Substitutions in a nanobody designed against a Bacillus HNH motif protein

The target, a Bacillus protein containing an HNH endonuclease signature motif: MSRKRKNISGYDIMRYWLDKEDDEGIPYVEIDGLQCFRCRKNSEMICNDINNDVELKGYWNKKTNGFVKAHIIPYAVGGTCHPSNMIFLCEHCNRDDLDVKSKNLYMNWLNRERNIYMVQTWS

The starting binder, a nanobody (VHH): QVQLVESGGGLVRTGGSLRLSCAASGSLSGLLYVKWYRQAPGLQREWIATIRKGGYVRYASSVEGRFTGSRENEETVYLYLNNLEPEDTAVYYCEVLDLDIFQFYWGQGTQVTVSS

Modelled complex:
């Protein structure tokens, strides 16, 4: 039997990762706007002036920010659509996405890039 | 019941410094984010900084390099305002998000006035 693929919301992914940080103490998710989990590129859409839940859900569920929802462990090899297996990647990092069955290897690949080049900040 | 109190505002000359504080009481100890905004008369509210539990801070470009946010405990957050200019004159507010019930709270604000 094939597994049914669940479409996970960006808001649910944000909520799961909101209190998570990398080994350098840098958050994977900022409530003020979407960043690529790997290269930390900011989305063109910033939500730093949102102060209610309706607008926040609207921002995080928006499809057109140029970023993709990516699996840590790919769905085809048994990865789930649970938020713990889902992240945000920019188009560039999505093309370079690591295809492995190991969360540890994937997270090492992800985290190695996060602090090498700090070329964008939110402001 | 959550109460937020901003303090530390006042009158300073151009180039001066102030330390604002945002103190939370009640059930919000250990808040993940504290955000600072300001609003001058007749203008839209402006986001200034977001201070995360653990000390990570992001700033608006208008204040980066001059303002410093810090978090000394789970109930109190500071915003250090340096090299103040007349354009920084505003009421400064803090906002928190309680992640357990996903509720936003605002303080009453503290006035900062920068004279030339």
């Amino acid at each position: 039997m094939s597994r049914k693929r669940k479409n996970i919301s960006g808001y649910d992914i944000m909520r799961y990762w909101l209190d998570k940080e990398d080994d350098e103490g840098i958050p994977y998710v900022e409530i003020d706007g979407l960043q690529c989990f790997r290269c930390r590129k900011n989305s063109e859409m910033i939500c730093n002036d949102i102060n209610n839940d309706v607008e926040l859900k609207g921002y995080w569920n928006k499809k057109t920010n140029g970023f993709v929802k990516a699996h840590i462990i790919p769905y085809a090899v048994g990865g789930t659509c649970h938020p713990s297996n889902m992240i945000f990647l920019c188009e560039h990092c999505n093309r370079d996405d690591l295809d492995v069955k190991s969360k540890n290897l994937y997270m090492n690949w992800l985290n190695r890039e996060r602090n090498i080049y700090m070329v964008q900040t939110w402001s | 019941q959550v109460q937020l109190v901003e303090s530390g505002g006042g009158l300073v000359r151009t180039g001066g410094s102030l330390r604002l504080s945002c103190a939370a009481s009640g059930s919000l100890s250990g808040l993940l984010y504290v955000k600072w905004y300001r609003q001058a008369p007749g203008l839209q509210r402006e986001w200034i900084a977001t201070i995360r539990k653990g000390g990570y801070v992001r700033y608006a470009s208008s204040v980066e390099g001059r303002f410093t946010g810090s978090r000394e405990n789970e109930e109190t957050v500071y915003l250090y305002l340096n090299n103040l200019e007349p354009e920084d004159t505003a009421v400064y507010y803090c906002e928190v998000l309680d992640l357990d019930i996903f509720q936003f709270y605002w303080g009453q604000g503290t006035q900062v006035t920068v004279s030339s």

The target site combines helix residues Y11, R15, L18, D53 and L56 with loops carrying acidic E21, E30 and D32, nonpolar I26, P27 and I31, and polar N51 and N52. Numbering runs sequentially along each chain, not by an antibody scheme. Every structure and binding effect described here is computed rather than measured. Each mutant is built on the current lead, initially the starting nanobody, and compared with it.

Problem: What is the predicted effect on binding of Y to F at position 56 with R to P at position 58?

Solution: Negative. In the lead's CDR2, Y56 rests on target I26, P27 and E30, and R58 also meets E30. The mutant cannot be placed reliably on the target. Losing a hydroxyl, losing a charge or constraining the backbone with proline could each be responsible.

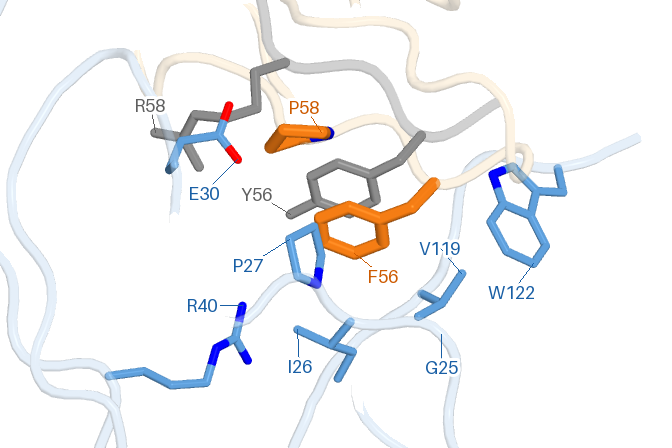
Y to F at position 56 and R to P at position 58 near target I26, P27 and E30, with old side chains gray, new ones orange and target residues blue. These views use one predicted model apiece and draw its polar contacts as dashes; a bond that most other predictions lack is treated as absent in the text.

Problem: Is the mutant with Y to V at position 33 and R to Y at position 58 predicted to bind better than the current lead, worse, or the same?

Solution: Far worse. Binder Y33 in CDR1 lies against target L18 and I31 and hydrogen-bonds to the backbone of V29. Valine probably cannot reach as far, while tyrosine at 58 removes a positive charge beside target E30. The new contacts are uncertain.

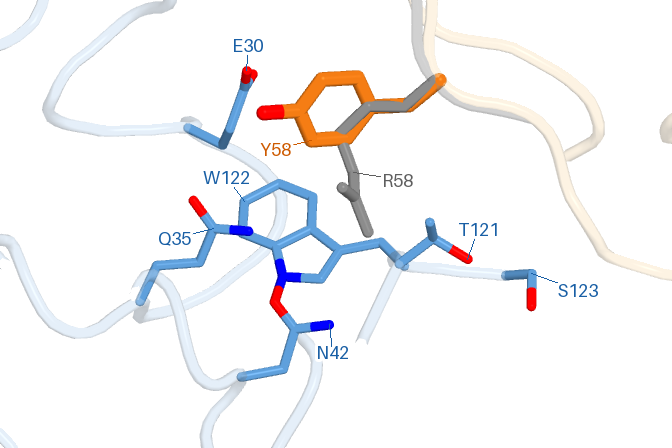
R to Y at position 58, overlaid on the lead's pose near target E30 and W122.

Problem: Would swapping the current lead for a mutant with R to G at position 52 and R to F at position 58 improve predicted binding?

Solution: No, it is a large setback. Binder R52 in CDR2 forms a salt bridge with target E21, hydrogen-bonds to the L18 backbone and leans on P27. No dependable pose emerges, but glycine has no side chain for these jobs, and losing both arginines probably suits this acidic surface poorly.

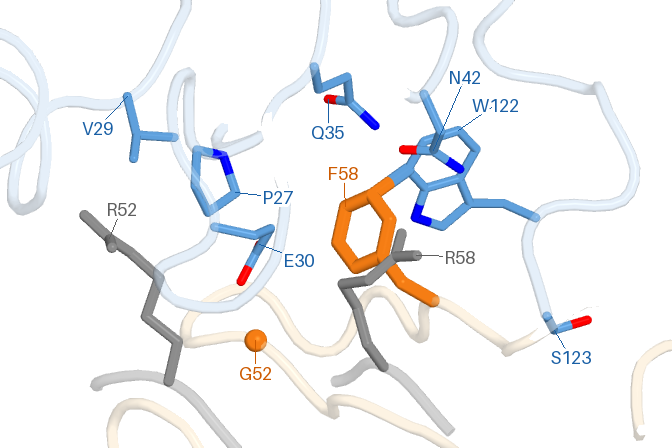
R to G at position 52 and R to F at position 58, with target P27, V29 and E30.

Problem: Does F to L at position 102 with F to M at position 104 bring about stronger predicted binding?

Solution: No, it weakens. In the lead's CDR3, F102 contacts target Y11 and D53, and F104 contacts target N51 and N52. Both replacements stay hydrophobic, so the flat shape of one or both rings may matter, though the mutant's placement is too uncertain to tell.

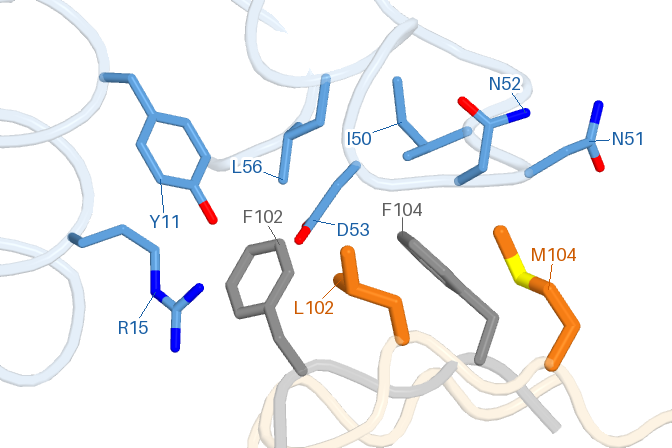
F to L at position 102 and F to M at position 104, with target Y11, N51, N52 and D53.

Problem: Is R to K at position 52 with Y to F at position 56 expected to disrupt association with the target?

Solution: Yes, severely. Lysine keeps the charge that pairs with target E21, and phenylalanine keeps the ring that covers target I26 and P27, yet no convincing complex results. The loss may stem from removing arginine's branched guanidinium group, tyrosine's hydroxyl, or both.

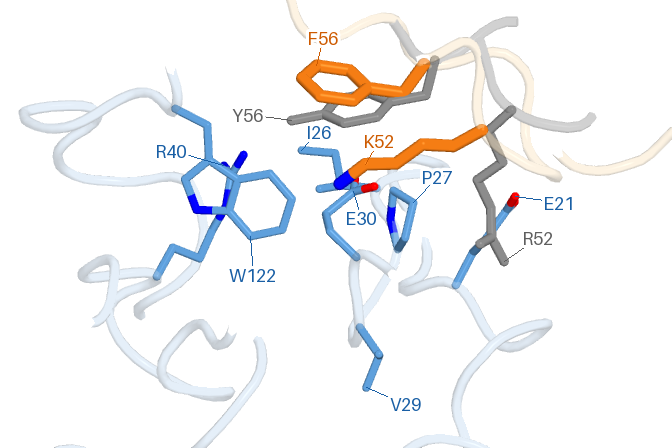
R to K at position 52 and Y to F at position 56, overlaid on the lead's pose near target E21, I26 and P27.

Problem: What is the computed effect on binding of L to A at position 31 with K to R at position 53?

Solution: Positive, and this mutant becomes the current lead. Position 31 in CDR1 has no lasting target contact before or after, and position 53 in CDR2 only grazes target E21 either way. Elsewhere, framework W47 gains contact with target W122, binder R52 adds packing against E21, and binder Y56 loses target E30. The substituted residues' own contacts do not explain the gain.

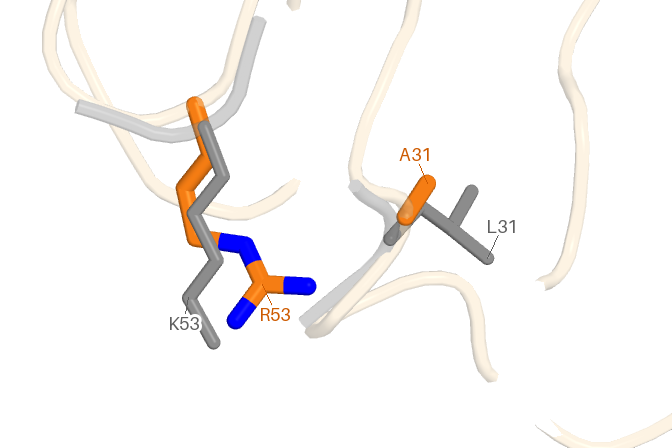
L to A at position 31 and K to R at position 53, with no target residue close enough to draw.

Problem: Is predicted binding better, worse or the same with R to K at position 52 alone?

Solution: Far worse. The lead's R52 engages target E21, P27 and the L18 backbone, whereas the lysine mutant has no well-defined pose. This isolated substitution suggests that positive charge is not enough. Arginine's longer reach and flat array of hydrogen-bond donors probably let it hold a carboxylate and a backbone carbonyl together.

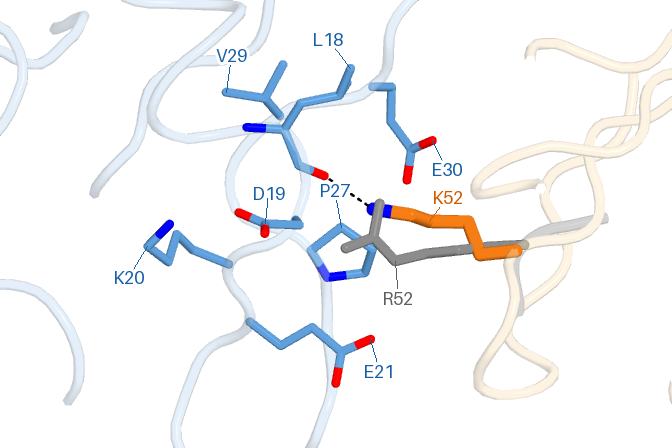
R to K at position 52, with target L18, E21 and P27.

Problem: Would adopting R to Y at position 58 and F to Y at position 102 improve predicted binding?

Solution: No, it is a major setback. In the current lead, R58 forms a salt bridge with target E30 and touches W122, while F102 sits against target R15, D53 and L56. The substitutions remove that charge pair and add a hydroxyl that may be costly to bury. The mutant's own contacts remain unresolved.

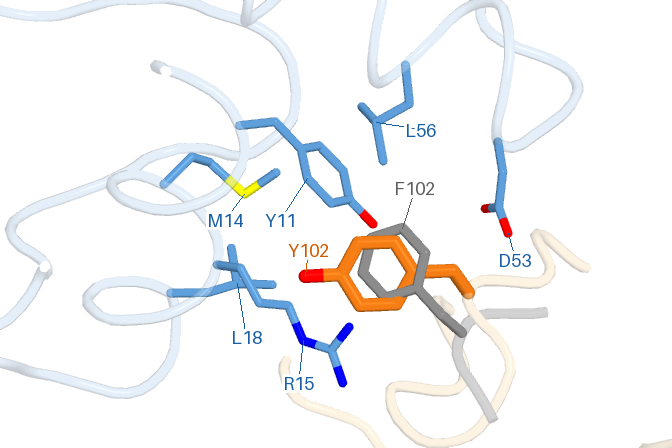
F to Y at position 102, with target R15, D53 and L56.

Problem: Does L to Y at position 32 with R to I at position 52 give stronger modelled binding than the current lead?

Solution: No, it weakens sharply. Binder L32 in CDR1 fits against target L18 and D19, where tyrosine may be too bulky, although no trustworthy pose shows this. Isoleucine can form neither the salt bridge nor the hydrogen bond of binder R52, which alone could account for the result.

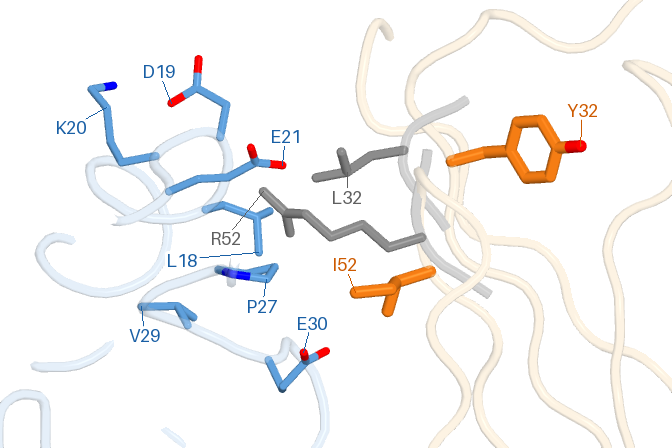
L to Y at position 32 and R to I at position 52, with target L18, D19 and E21.

Problem: Does G to N at position 54 disrupt the predicted association?

Solution: No, it promotes it, and the mutant becomes the current lead. This CDR2 glycine has no persistent target contact, whereas asparagine lies against target E21 and hydrogen-bonds to the G25 backbone. Binder F104 also gains target I31. These additions apparently outweigh the loss of binder Y33's contacts with target L18 and V29 and binder T50's hydrogen bond to target D32.

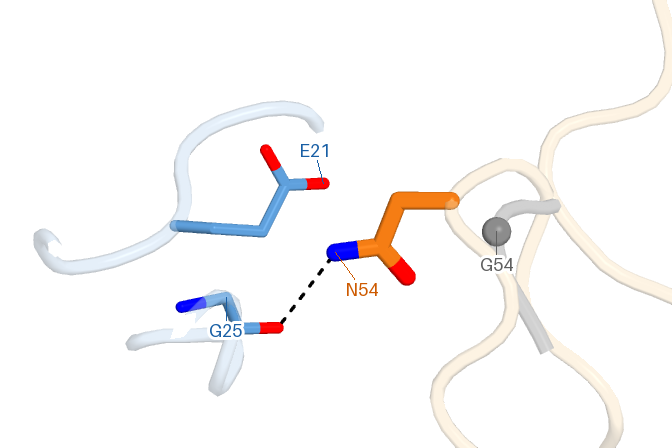
G to N at position 54, with target E21 and G25.

Problem: What is the predicted effect on binding of Y to N at position 56 with Y to E at position 59?

Solution: Strongly negative. Binder Y56 covers target I26 and P27, a nonpolar patch that small, polar asparagine probably suits poorly. Y59, also in CDR2, has no regular target contact, but glutamate there adds negative charge to a binder facing an acidic site. The mutant's pose is uncertain, and either substitution could contribute.

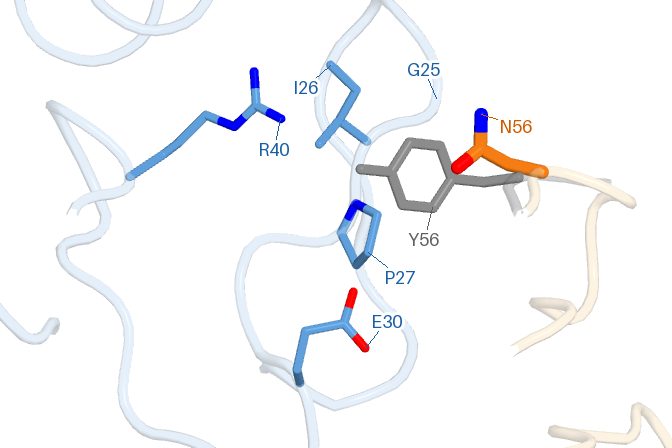
Y to N at position 56, overlaid on the lead's pose near target I26 and P27.

Problem: Is the mutant with L to S at position 32 and N to R at position 54 expected to bind better, worse or the same?

Solution: Worse. Serine gives up leucine's contacts with target L18 and D19. Binder R54 keeps the hydrogen bond to target G25 and forms a salt bridge with E21, but the nanobody shifts. Its R52 loses the bonds to target E21 and L18, and its K35 loses a salt bridge with target D32. New hydrogen bonds from binder Y33 and K35 seem not to compensate.

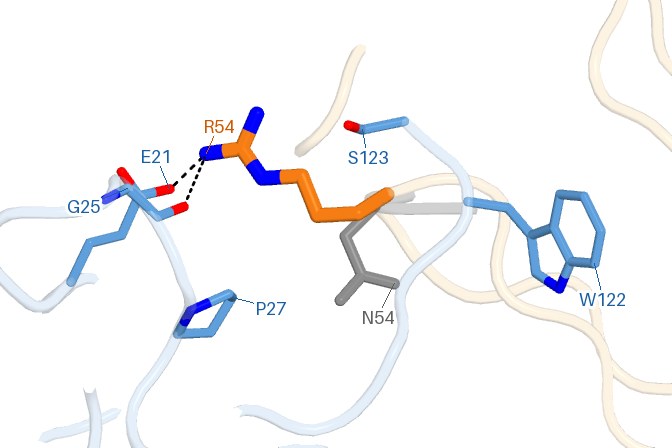
N to R at position 54 near target E21 and G25, with the lead overlaid on the new pose.

Problem: Would swapping in Y to W at position 56 and V to T at position 57 improve predicted binding?

Solution: Yes, it is an improvement, and both substitutions carry forward. Binder W56 keeps target I26 and P27 and also reaches E30, while binder F102 gains target I31. Neither residue at position 57 holds a target contact. The larger ring is the likelier cause, but it is not tested alone.

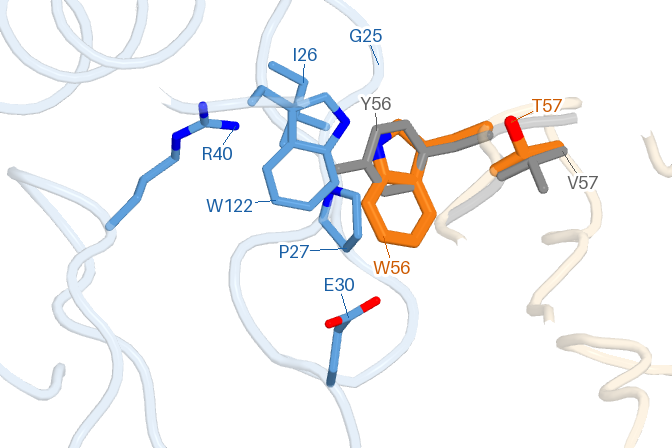
Y to W at position 56 and V to T at position 57, with target I26, P27 and E30.

Problem: Does N to S at position 54 with F to L at position 102 bring about stronger computed binding?

Solution: No, it weakens greatly. Serine hydrogen-bonds to target E21 but loses the G25 backbone. Leucine keeps target R15 and L56 and trades I31 for Y11. Despite new contacts elsewhere, binder R52 and R58 lose their salt bridges and binder W56 loses target I26, so a loosened CDR2 may explain the drop.

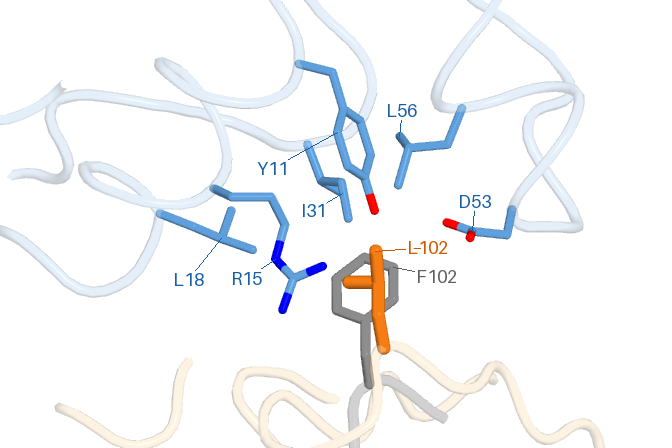
F to L at position 102, with target Y11, R15, I31 and L56.

Problem: Is K to I at position 35 with N to Y at position 54 predicted to disrupt association?

Solution: Yes, badly. In CDR1, isoleucine touches target I50 but cannot replace lysine's salt bridge with target D32. Tyrosine still meets target E21 but lacks the bond to G25. The nanobody repositions, gaining contacts with target I31, I46 and N51 while its F104 leaves I31. The lost polar pairings plausibly outweigh these gains.

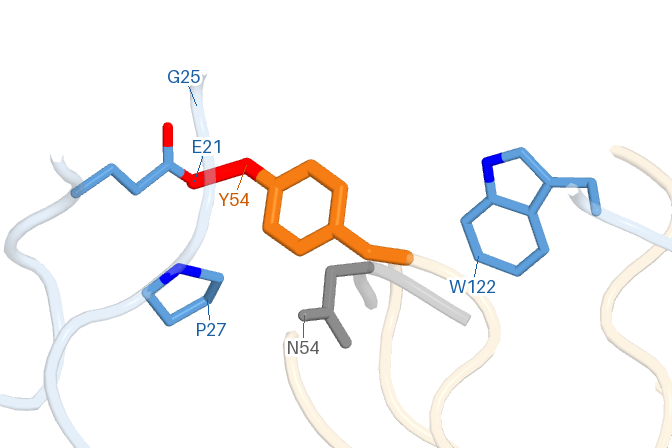
N to Y at position 54 near target E21 and G25, with the lead overlaid on the new pose.

Problem: What is the predicted effect on binding of Y to F at position 33 with F to V at position 104?

Solution: Positive, and the mutant becomes the current lead. Binder F33, lacking the hydroxyl, keeps target I31 and adds L18. The smaller V104 retains target N51 but releases I31 and I50. As the pose shifts, binder E95 hydrogen-bonds to target N51, and binder L99 leaves target D19 to lie against R15 and bond to it through its own backbone. Binder F102 loses target R15 and I31. This reseating may underlie the gain, which cannot be assigned to either substitution alone.

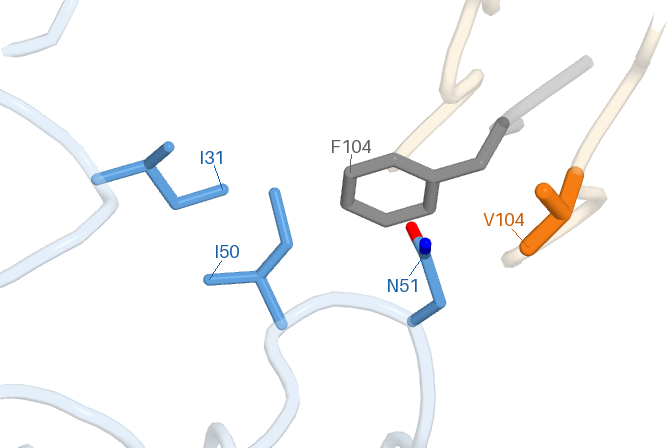
F to V at position 104, with target I31, I50 and N51.

The best design overall, predicted to bind far better than the start, is: QVQLVESGGGLVRTGGSLRLSCAASGSLSGALFVKWYRQAPGLQREWIATIRRNGWTRYASSVEGRFTGSRENEETVYLYLNNLEPEDTAVYYCEVLDLDIFQVYWGQGTQVTVSS

It carries A31, F33, R53, N54, W56, T57 and V104, and its interface is modelled with confidence.

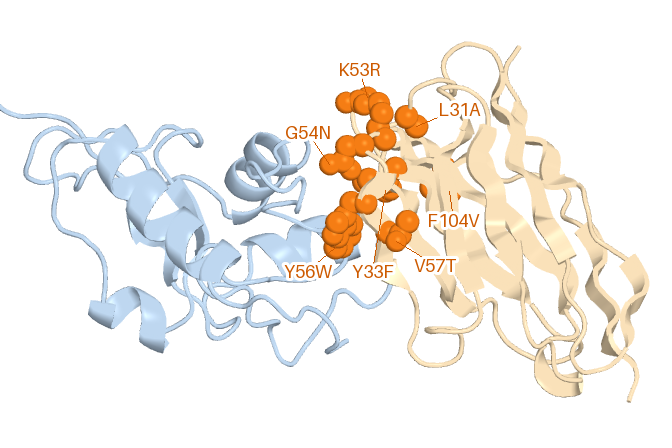
The whole final complex, with the target pale blue, the binder pale orange and side chains that differ from the start as orange spheres.

The predictions favor a CDR2 that matches the target's acidic loop. Arginine at 52 joins target E21 to the L18 backbone, asparagine at 54 reaches the target's G25 backbone, and arginine at 58 pairs with target E30. A large aromatic at 56 covers target I26 and P27. Only the preferences at 52 and 54 rest on single substitutions, and the others are inferred from pairs.

In CDR1, they favor nonpolar L32 and an aromatic ring at 33 against target L18, with lysine at 35 for target D32. In CDR3, they favor phenylalanine at 102 and allow valine at 104 alongside binder F33, while binder E95 bonds to target N51 and binder L99 and D100 engage target R15. They argue against replacing binder R52, even with lysine, and against combinations that remove the charge at 35 or 58 or the ring at 33, 56 or 102.